Nanobody variants against an Archaeoglobales YkgJ family protein

The target is a YkgJ family cysteine cluster protein from Archaeoglobales.

Target sequence, possibly a single domain: MFKSKVQLENMAVEDRIRRAKKMLSQINPDKVKDDLKKLERAIEETWSYMKEIGVNEICKKCAEETGSCCKEWVEDEVDDVMIVMNMLMGVKMPEKRFKEGFCYFLSENGCILKVRPTICVNFLCDKITKTIGFENEKKLQEIAGRELELGFIVREKILKQLSFYFLERNSSKSYRLPSHSREKISST

Starting nanobody, numbered sequentially rather than by an antibody scheme: QVQLQESGGGLVQPGGSLRLSCAASGRISSINYMSWFRQAPGKEREFVATAFSSSGSTFYADSVQGRFTVSRDNAKNTVYLQMNSLKPEDTAVYYCAIRQDYYGKRPKEYWGQGTQVTVSS

Backbone model:
Amino acid sequence: MFKSKVQLENMAVEDRIRRAKKMLSQINPDKVKDDLKKLERAIEETWSYMKEIGVNEICKKCAEETGSCCKEWVEDEVDDVMIVMNMLMGVKMPEKRFKEGFCYFLSENGCILKVRPTICVNFLCDKITKTIGFENEKKLQEIAGRELELGFIVREKILKQLSFYFLERNSSKSYRLPSHSREKISST
Amino acid sequence: QVQLQESGGGLVQPGGSLRLSCAASGRISSINYMSWFRQAPGKEREFVATAFSSSGSTFYADSVQGRFTVSRDNAKNTVYLQMNSLKPEDTAVYYCAIRQDYYGKRPKEYWGQGTQVTVSS
């Protein structure tokens, strides 16, 4: 976890996408190809189990009646590295927001992302938990946990390839993070 | 709400070994990643190794693969980094970090204060 969410929270989503497109040109996809395949299979397993236990149907009916849980603020959880991971998996970025007030990555067919923020992967509202029961909830969380672990691995490998790129970008920044990139956190 | 305390740093000759420890206290979720990062002067903080709580799997940066071993004691919420065949390039402040995944909530990240490792003849 080298990159701070605070630095990215002040950047508009369109600028994050533009930044991610530049970053993509500096990544050798062969170095992460096998990890990306494992991650994609784990993502498919999460979706398959959600479908099996009825989560997708609950969320579909909820969105039709009350609107999607994919509110606009959720897009702030999607940083430039996560956008790179999605582009490496073949996801095309939107050119404009589909629905005002909602996440930039929401389309008429649902979320376009394959790799999603943790809060999106494992969020279970009361409607879902009351319907699927404790055992299904625990198993879903176990399956989604594997997806999240593989996402962490791919992310760290991509960050390693981007070291010089981030150094150039970070030379003029000011931020309030618990990391060393807050300049000399370890000295205090 | 989580405090991390690293220990075990010091001065060692090239080819030597050190073992770092990091104890986490406070409210620790059952799903967490305990990681080691390091930062040399004038460089960005870089990833070293991670131990995942649930799967028991580990993951290493290429630069330390085969030389460093991360392990954890879940009962004590403690992660260890055994560093063998140390090189001058391993000289850095080593930070322990924990990421806690809470279902239905944003993950929380906490960092230790760091421990100095110096590899010098």

All structures and outcomes here are computed predictions, untested by experiment.

S55L, in CDR2, gives a far poorer predicted binder than the starting design, which serves as the reference. The binder's Ser55 hydrogen-bonds to target Glu149. Leucine cannot make that bond and would put a nonpolar group beside a carboxylate, a plausible cause, although the model finds no reliable placement for the variant.

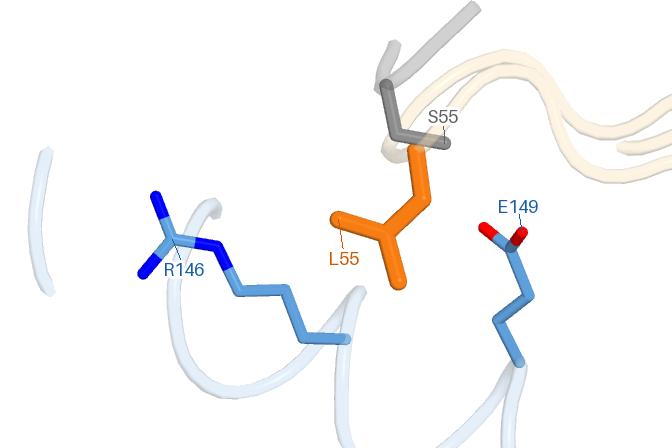
S55L near target Arg146 and Glu149, with the old side chain gray, the new one orange and target residues blue. Here and below, any dashes link polar atoms that lie close in one sampled model; a bond that most other predictions lack is treated as absent in the text.

F52P makes binding much less likely, by the model. Phe52 in CDR2 rests against target Glu149 and Phe152. The variant's position is uncertain, but proline probably costs both the aromatic packing and some backbone freedom.

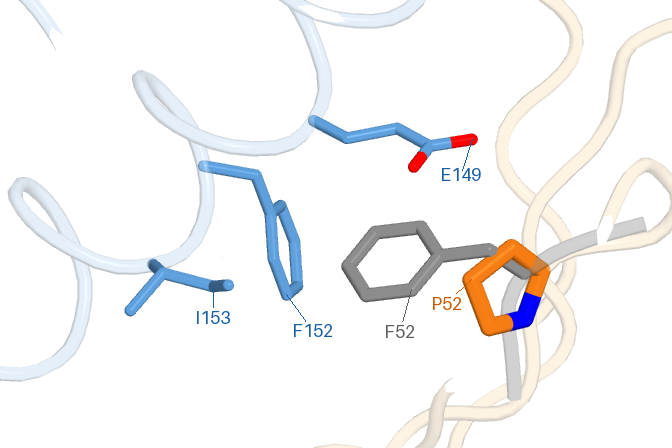
F52P overlaid on the reference pose, with target Glu149, Phe152 and Ile153.

S35E/F59Y/D101N is a far poorer predicted binder. In the reference, the binder's Phe59 lies across target Phe152, Ile153, Glu156 and Lys157, while its Ser35 and Asp101 only graze the surface. With no dependable complex to inspect, the loss cannot be assigned to one substitution.

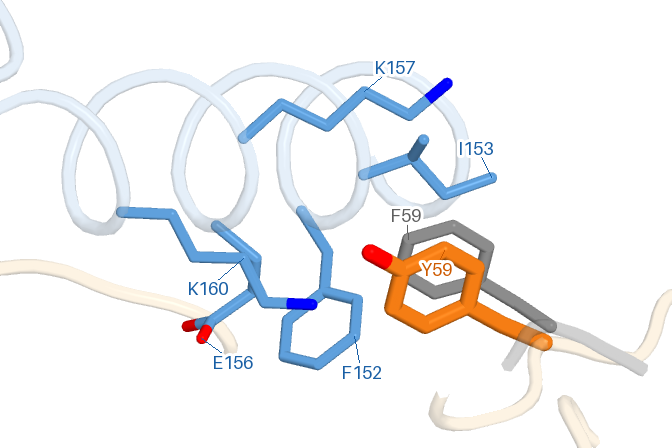
F59Y beside target Phe152, Ile153, Glu156, Lys157 and Lys160.

With S57Y/G104E/R106K, the model finds binding far less likely. The binder's Ser57 and Gly104 make only marginal contact, whereas its Arg106 meets target Trp73 and forms a salt bridge with Glu77. Added bulk or altered charge could be responsible, but the variant has no trustworthy pose to show which.

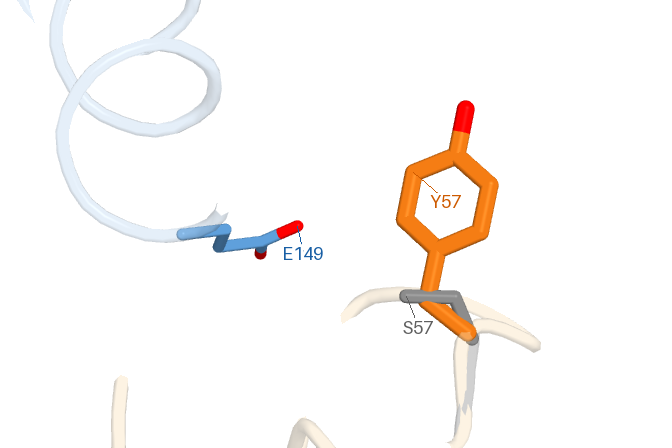
S57Y overlaid on the reference pose, with target Glu149.

S54R yields a far better predicted binder and becomes the reference. Ser54 in CDR2 hardly reaches target Glu149, but arginine extends along the target helix at Gly145 and Arg146 and forms a salt bridge with Glu149. Longer reach and complementary charge probably both help. The nanobody shifts, bringing its Tyr33 against target Glu149 and taking its Phe37 off target Phe2.

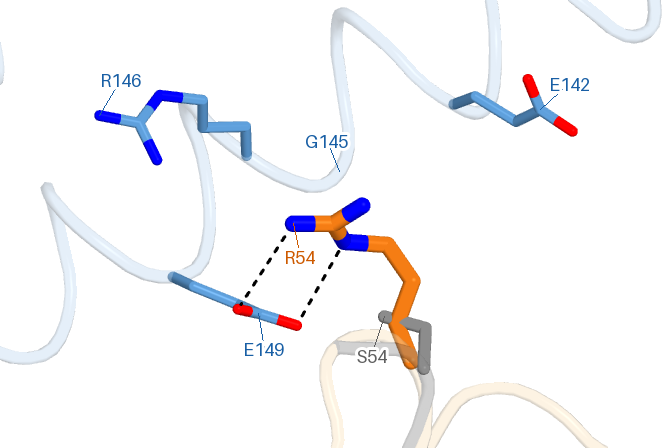
S54R with target Glu142, Gly145, Arg146 and Glu149.

F52W/R106G/E109I is much less likely to bind, by the model. It enlarges a ring seated against target Glu149, Phe152 and Ile153, removes the arginine paired with target Glu77, and replaces a peripheral glutamate. Crowding and a lost charge pair are both possible causes, but the variant cannot be placed with confidence.

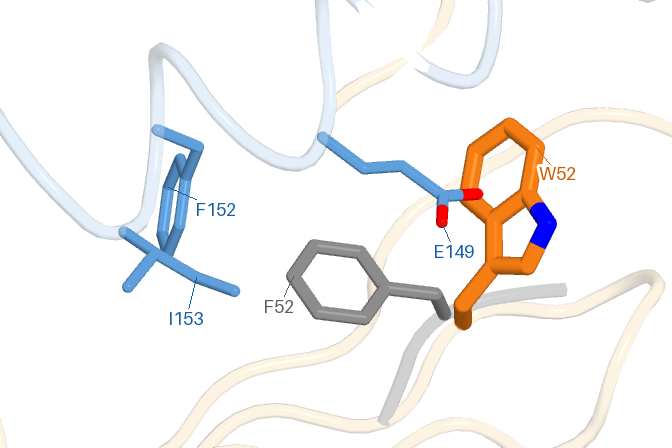
F52W overlaid on the reference pose, with target Glu149, Phe152 and Ile153.

R99E, in CDR3, is a better predicted binder and is carried forward with S54R. Arg99 hydrogen-bonds to target Thr118, whereas glutamate bonds to the backbone of target Met1 and lies against Phe2. In the shifted pose, the binder's Tyr33 also bonds to that backbone, and its Tyr33 and Ser35 meet Phe2. This hold on the target's N-terminus appears to outweigh the losses, which include the salt bridge from binder Arg54 to target Glu149.

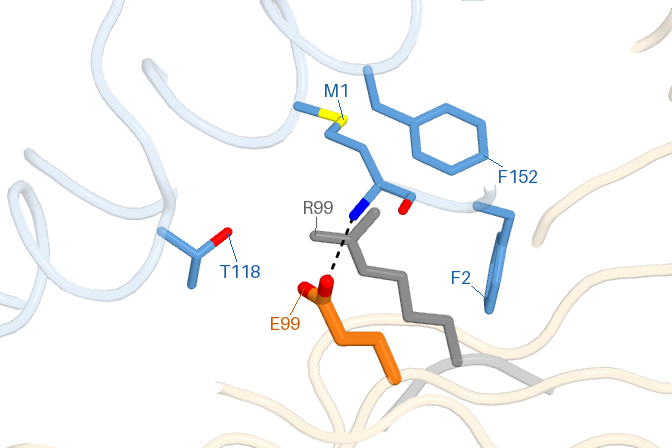
R99E with target Met1, Phe2, Thr118 and Phe152.

S55R/D101S/R106I produces a much poorer predicted binder. The binder's Arg55 trades serine's hydrogen bonds to target Glu149 for a salt bridge, but sits near the like-charged target Arg146. Its Ser101 loses the hydrogen bond to target Asn122, and its Ile106 keeps packing but gives up salt bridges to target Asp76 and Glu77. Binder Tyr33 also leaves the target's N-terminus. Any of these changes could contribute.

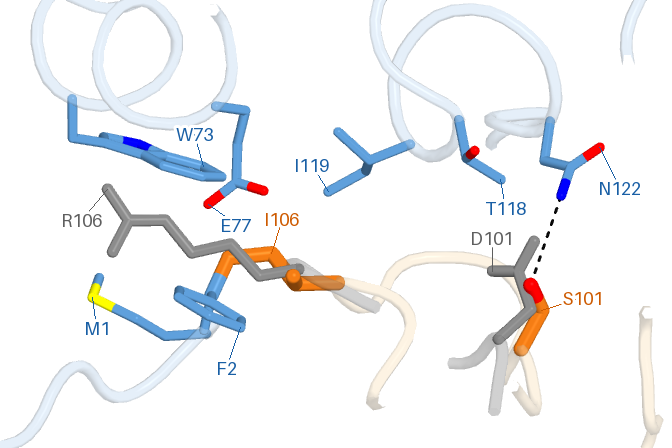
R106I and D101S with target Met1, Phe2, Trp73, Glu77, Thr118, Ile119 and Asn122.

D101E leaves predicted binding about the same, and the reference stands. Either acid at this CDR3 position hydrogen-bonds to target Asn122, and the longer glutamate adds some packing there. The binder's framework residues Gln39 and Arg45 lose contact with target Leu177 and Pro178.

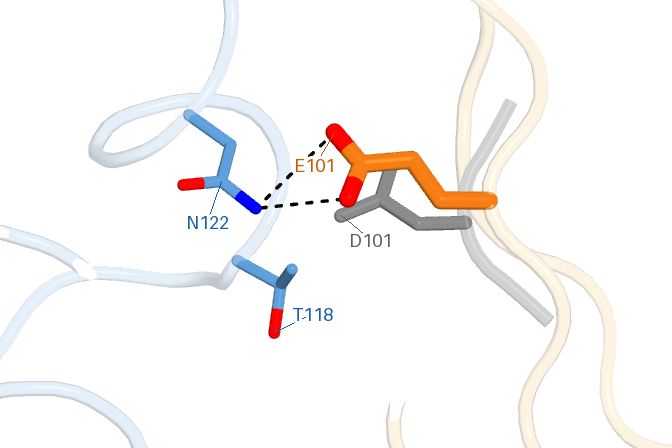
D101E with target Thr118 and Asn122.

I98K/Y103F/R106E is about as likely to bind as the reference, by the model, and is not kept. Binder position 98 stays marginal, while the ring at 103 moves from target Asn122 to a hydrophobic patch of Trp73, Ile119 and Phe123. Binder Glu106 loses the salt bridges to target Asp76 and Glu77, as expected for an acid facing acids. The binder's Tyr33 slips off target Phe2, but its Glu99 gains contacts with target Met1 and Thr118. Gains and losses may cancel.

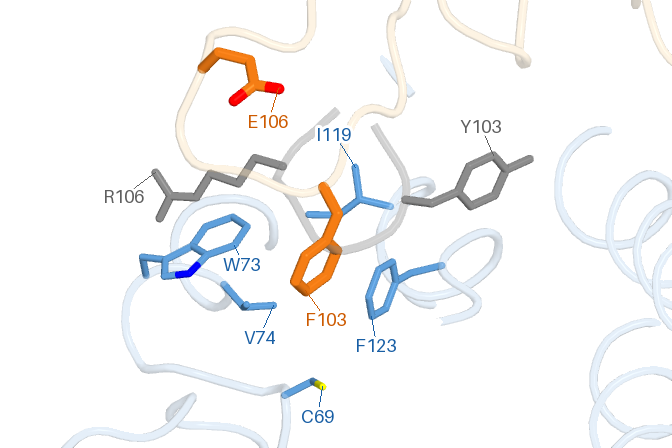
Y103F and R106E, with the old binder overlaid on the new pose, near target Trp73, Ile119 and Phe123.

For S55G/E99R/E109T, modelled binding is far less likely. The binder's Gly55 loses the hydrogen bonds to target Glu149, its restored Arg99 no longer holds target Met1 and Phe2, and its Thr109 loses Phe2 as well. Binder Tyr33 and Ser35 also let go of the N-terminus. Undoing R99E probably contributes, though its share is not isolated here.

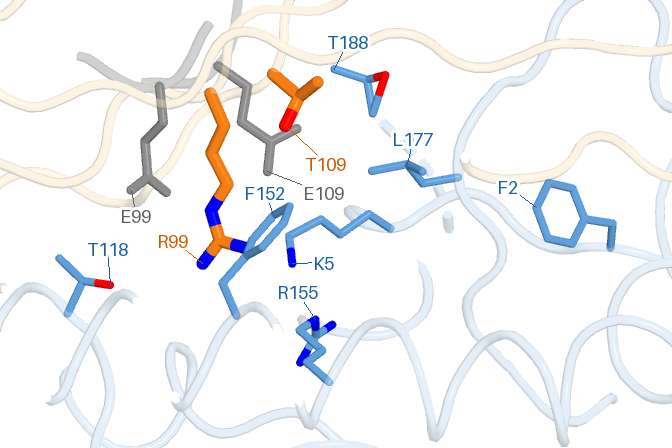
E109T and E99R with target residues including Phe2, Lys5, Thr118 and Phe152.

G104K gives a poorer predicted binder. Gly104 in CDR3 only brushes target Ile119 and Phe123, while lysine lies against Phe123 and forms a salt bridge with target Asp126. However, the nanobody moves, and its Tyr33 and Ser35 lose their contacts with the target's N-terminus. The local gain seems too small to cover that cost.

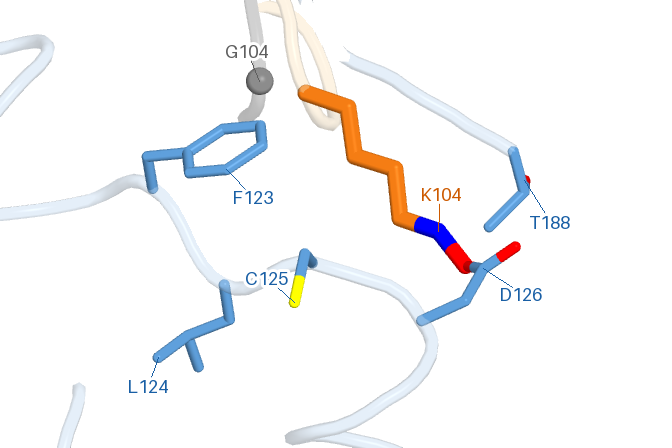
G104K with target Phe123, Leu124, Cys125 and Asp126.

D101E/G104K/R106K is more likely to bind, by the model, and becomes the reference. The binder's Glu101 keeps the bond to target Asn122, and its Lys104 pairs with target Asp126 and hydrogen-bonds to Thr129. Its Lys106 retains the salt bridge to target Glu77, loses the one to Asp76, and sits near the like-charged target Lys3. A shift adds salt bridges from binder Glu44 to target Lys5 and from binder Arg54 to target Glu142.

Alone, D101E is neutral and G104K unfavorable, and R106K is never tested singly. Together they may let the binder reach Asp126 without releasing the target's N-terminus.

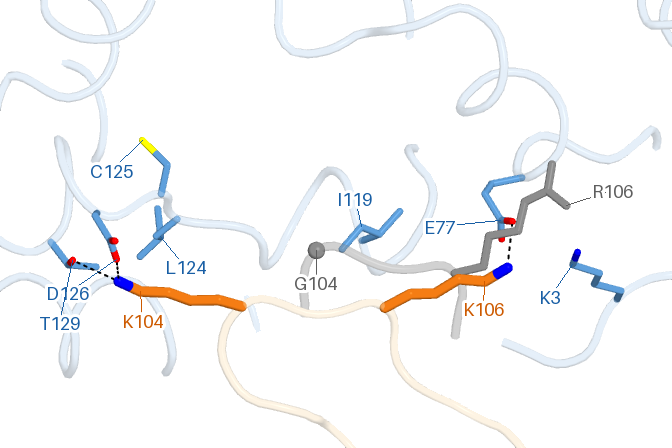
R106K and G104K with target residues including Lys3, Glu77, Asp126 and Thr129.

A97N is a poorer predicted binder. Ala97, at the base of CDR3, sits against target Phe2, whereas asparagine makes no lasting contact. The binder's Tyr33 and Phe37 also lose Phe2, and Tyr33 loses its bond to target Met1. A larger, polar side chain probably fits badly beside this aromatic ring.

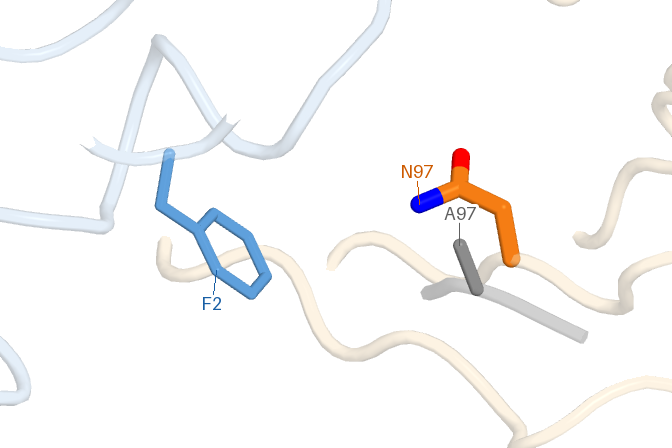
A97N with target Phe2.

Y33W, in CDR1, makes binding neither more nor less likely, by the model, and is not retained. Tryptophan keeps the packing with target Phe2 and Phe152 and adds Met1 and Leu148, but lacks tyrosine's hydrogen bond to the Met1 backbone. The salt bridge from binder Arg54 to target Glu142 also goes. Broader nonpolar contact may offset the polar losses.

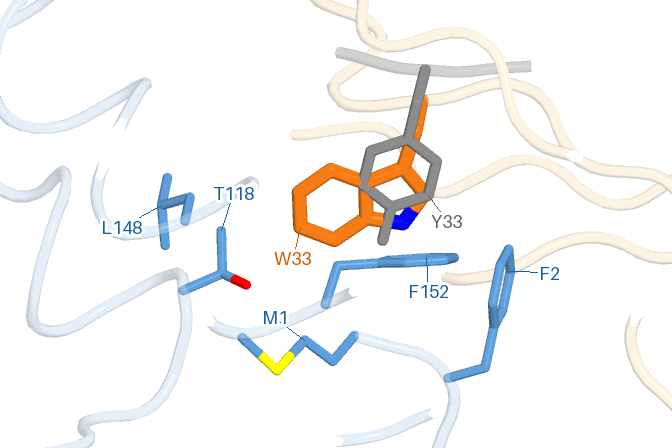
Y33W with target Met1, Phe2, Thr118, Leu148 and Phe152.

S35G leaves the nanobody less likely to bind, by the model. Ser35 in CDR1 only skims target Phe2 and Phe152, so its direct contacts explain little. With glycine the pose changes, separating binder Tyr33 from target Phe2 and binder Glu44 from target Lys5. Serine may help support the surrounding structure.

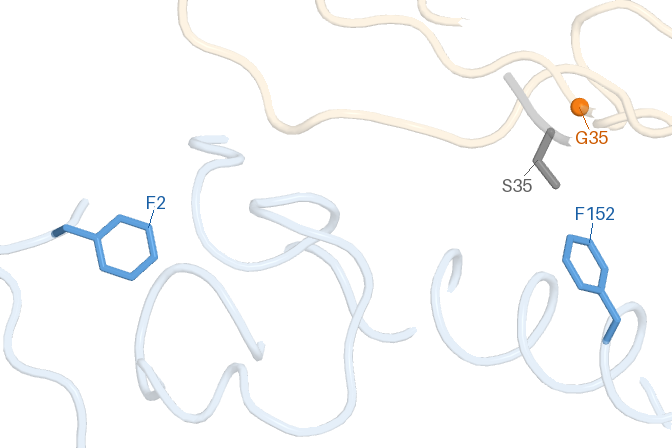
S35G with target Phe2 and Phe152.

The best design overall is S54R/R99E/D101E/G104K/R106K, a far better predicted binder than the start, with a confidently modelled interface.

Final sequence: QVQLQESGGGLVQPGGSLRLSCAASGRISSINYMSWFRQAPGKEREFVATAFSRSGSTFYADSVQGRFTVSRDNAKNTVYLQMNSLKPEDTAVYYCAIEQEYYKKKPKEYWGQGTQVTVSS

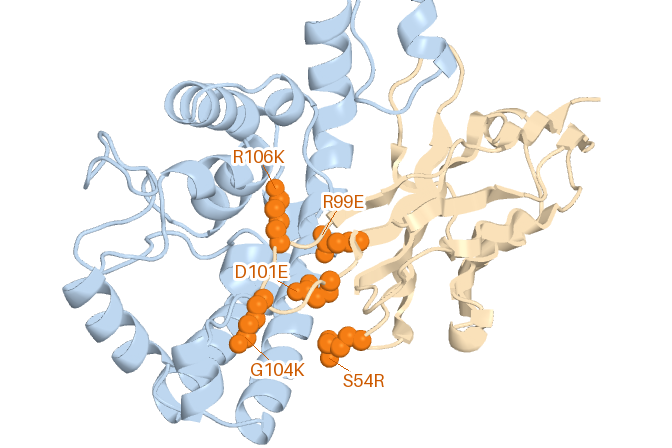
The final complex, with the target pale blue, the binder pale orange and side chains that differ from the start as orange spheres.

The predictions favor a binder that holds three regions of this target together. Along the target helix from Glu142 to Lys157, binder Tyr33, Phe47, Phe52 and Phe59 supply aromatic packing around target Phe152. A long, positive arginine at binder position 54 reaches target Glu142 and Glu149, and a small, hydrogen-bonding serine suits position 55.

At the target's Met1 and Phe2, the model prefers glutamate to arginine at binder position 99, along with a small alanine at 97, serine at 35 and either tyrosine or tryptophan at 33. Across the third region, it favors a CDR3 combination: an acid at 101 for target Asn122, with lysines at 104 and 106 for target Asp126 and Glu77.

The predictions argue against proline at binder position 52, leucine at 55, asparagine at 97, glycine at 35, and lysine at 104 on its own. They also disfavor gaining a salt bridge at the price of the hold on the target's N-terminus.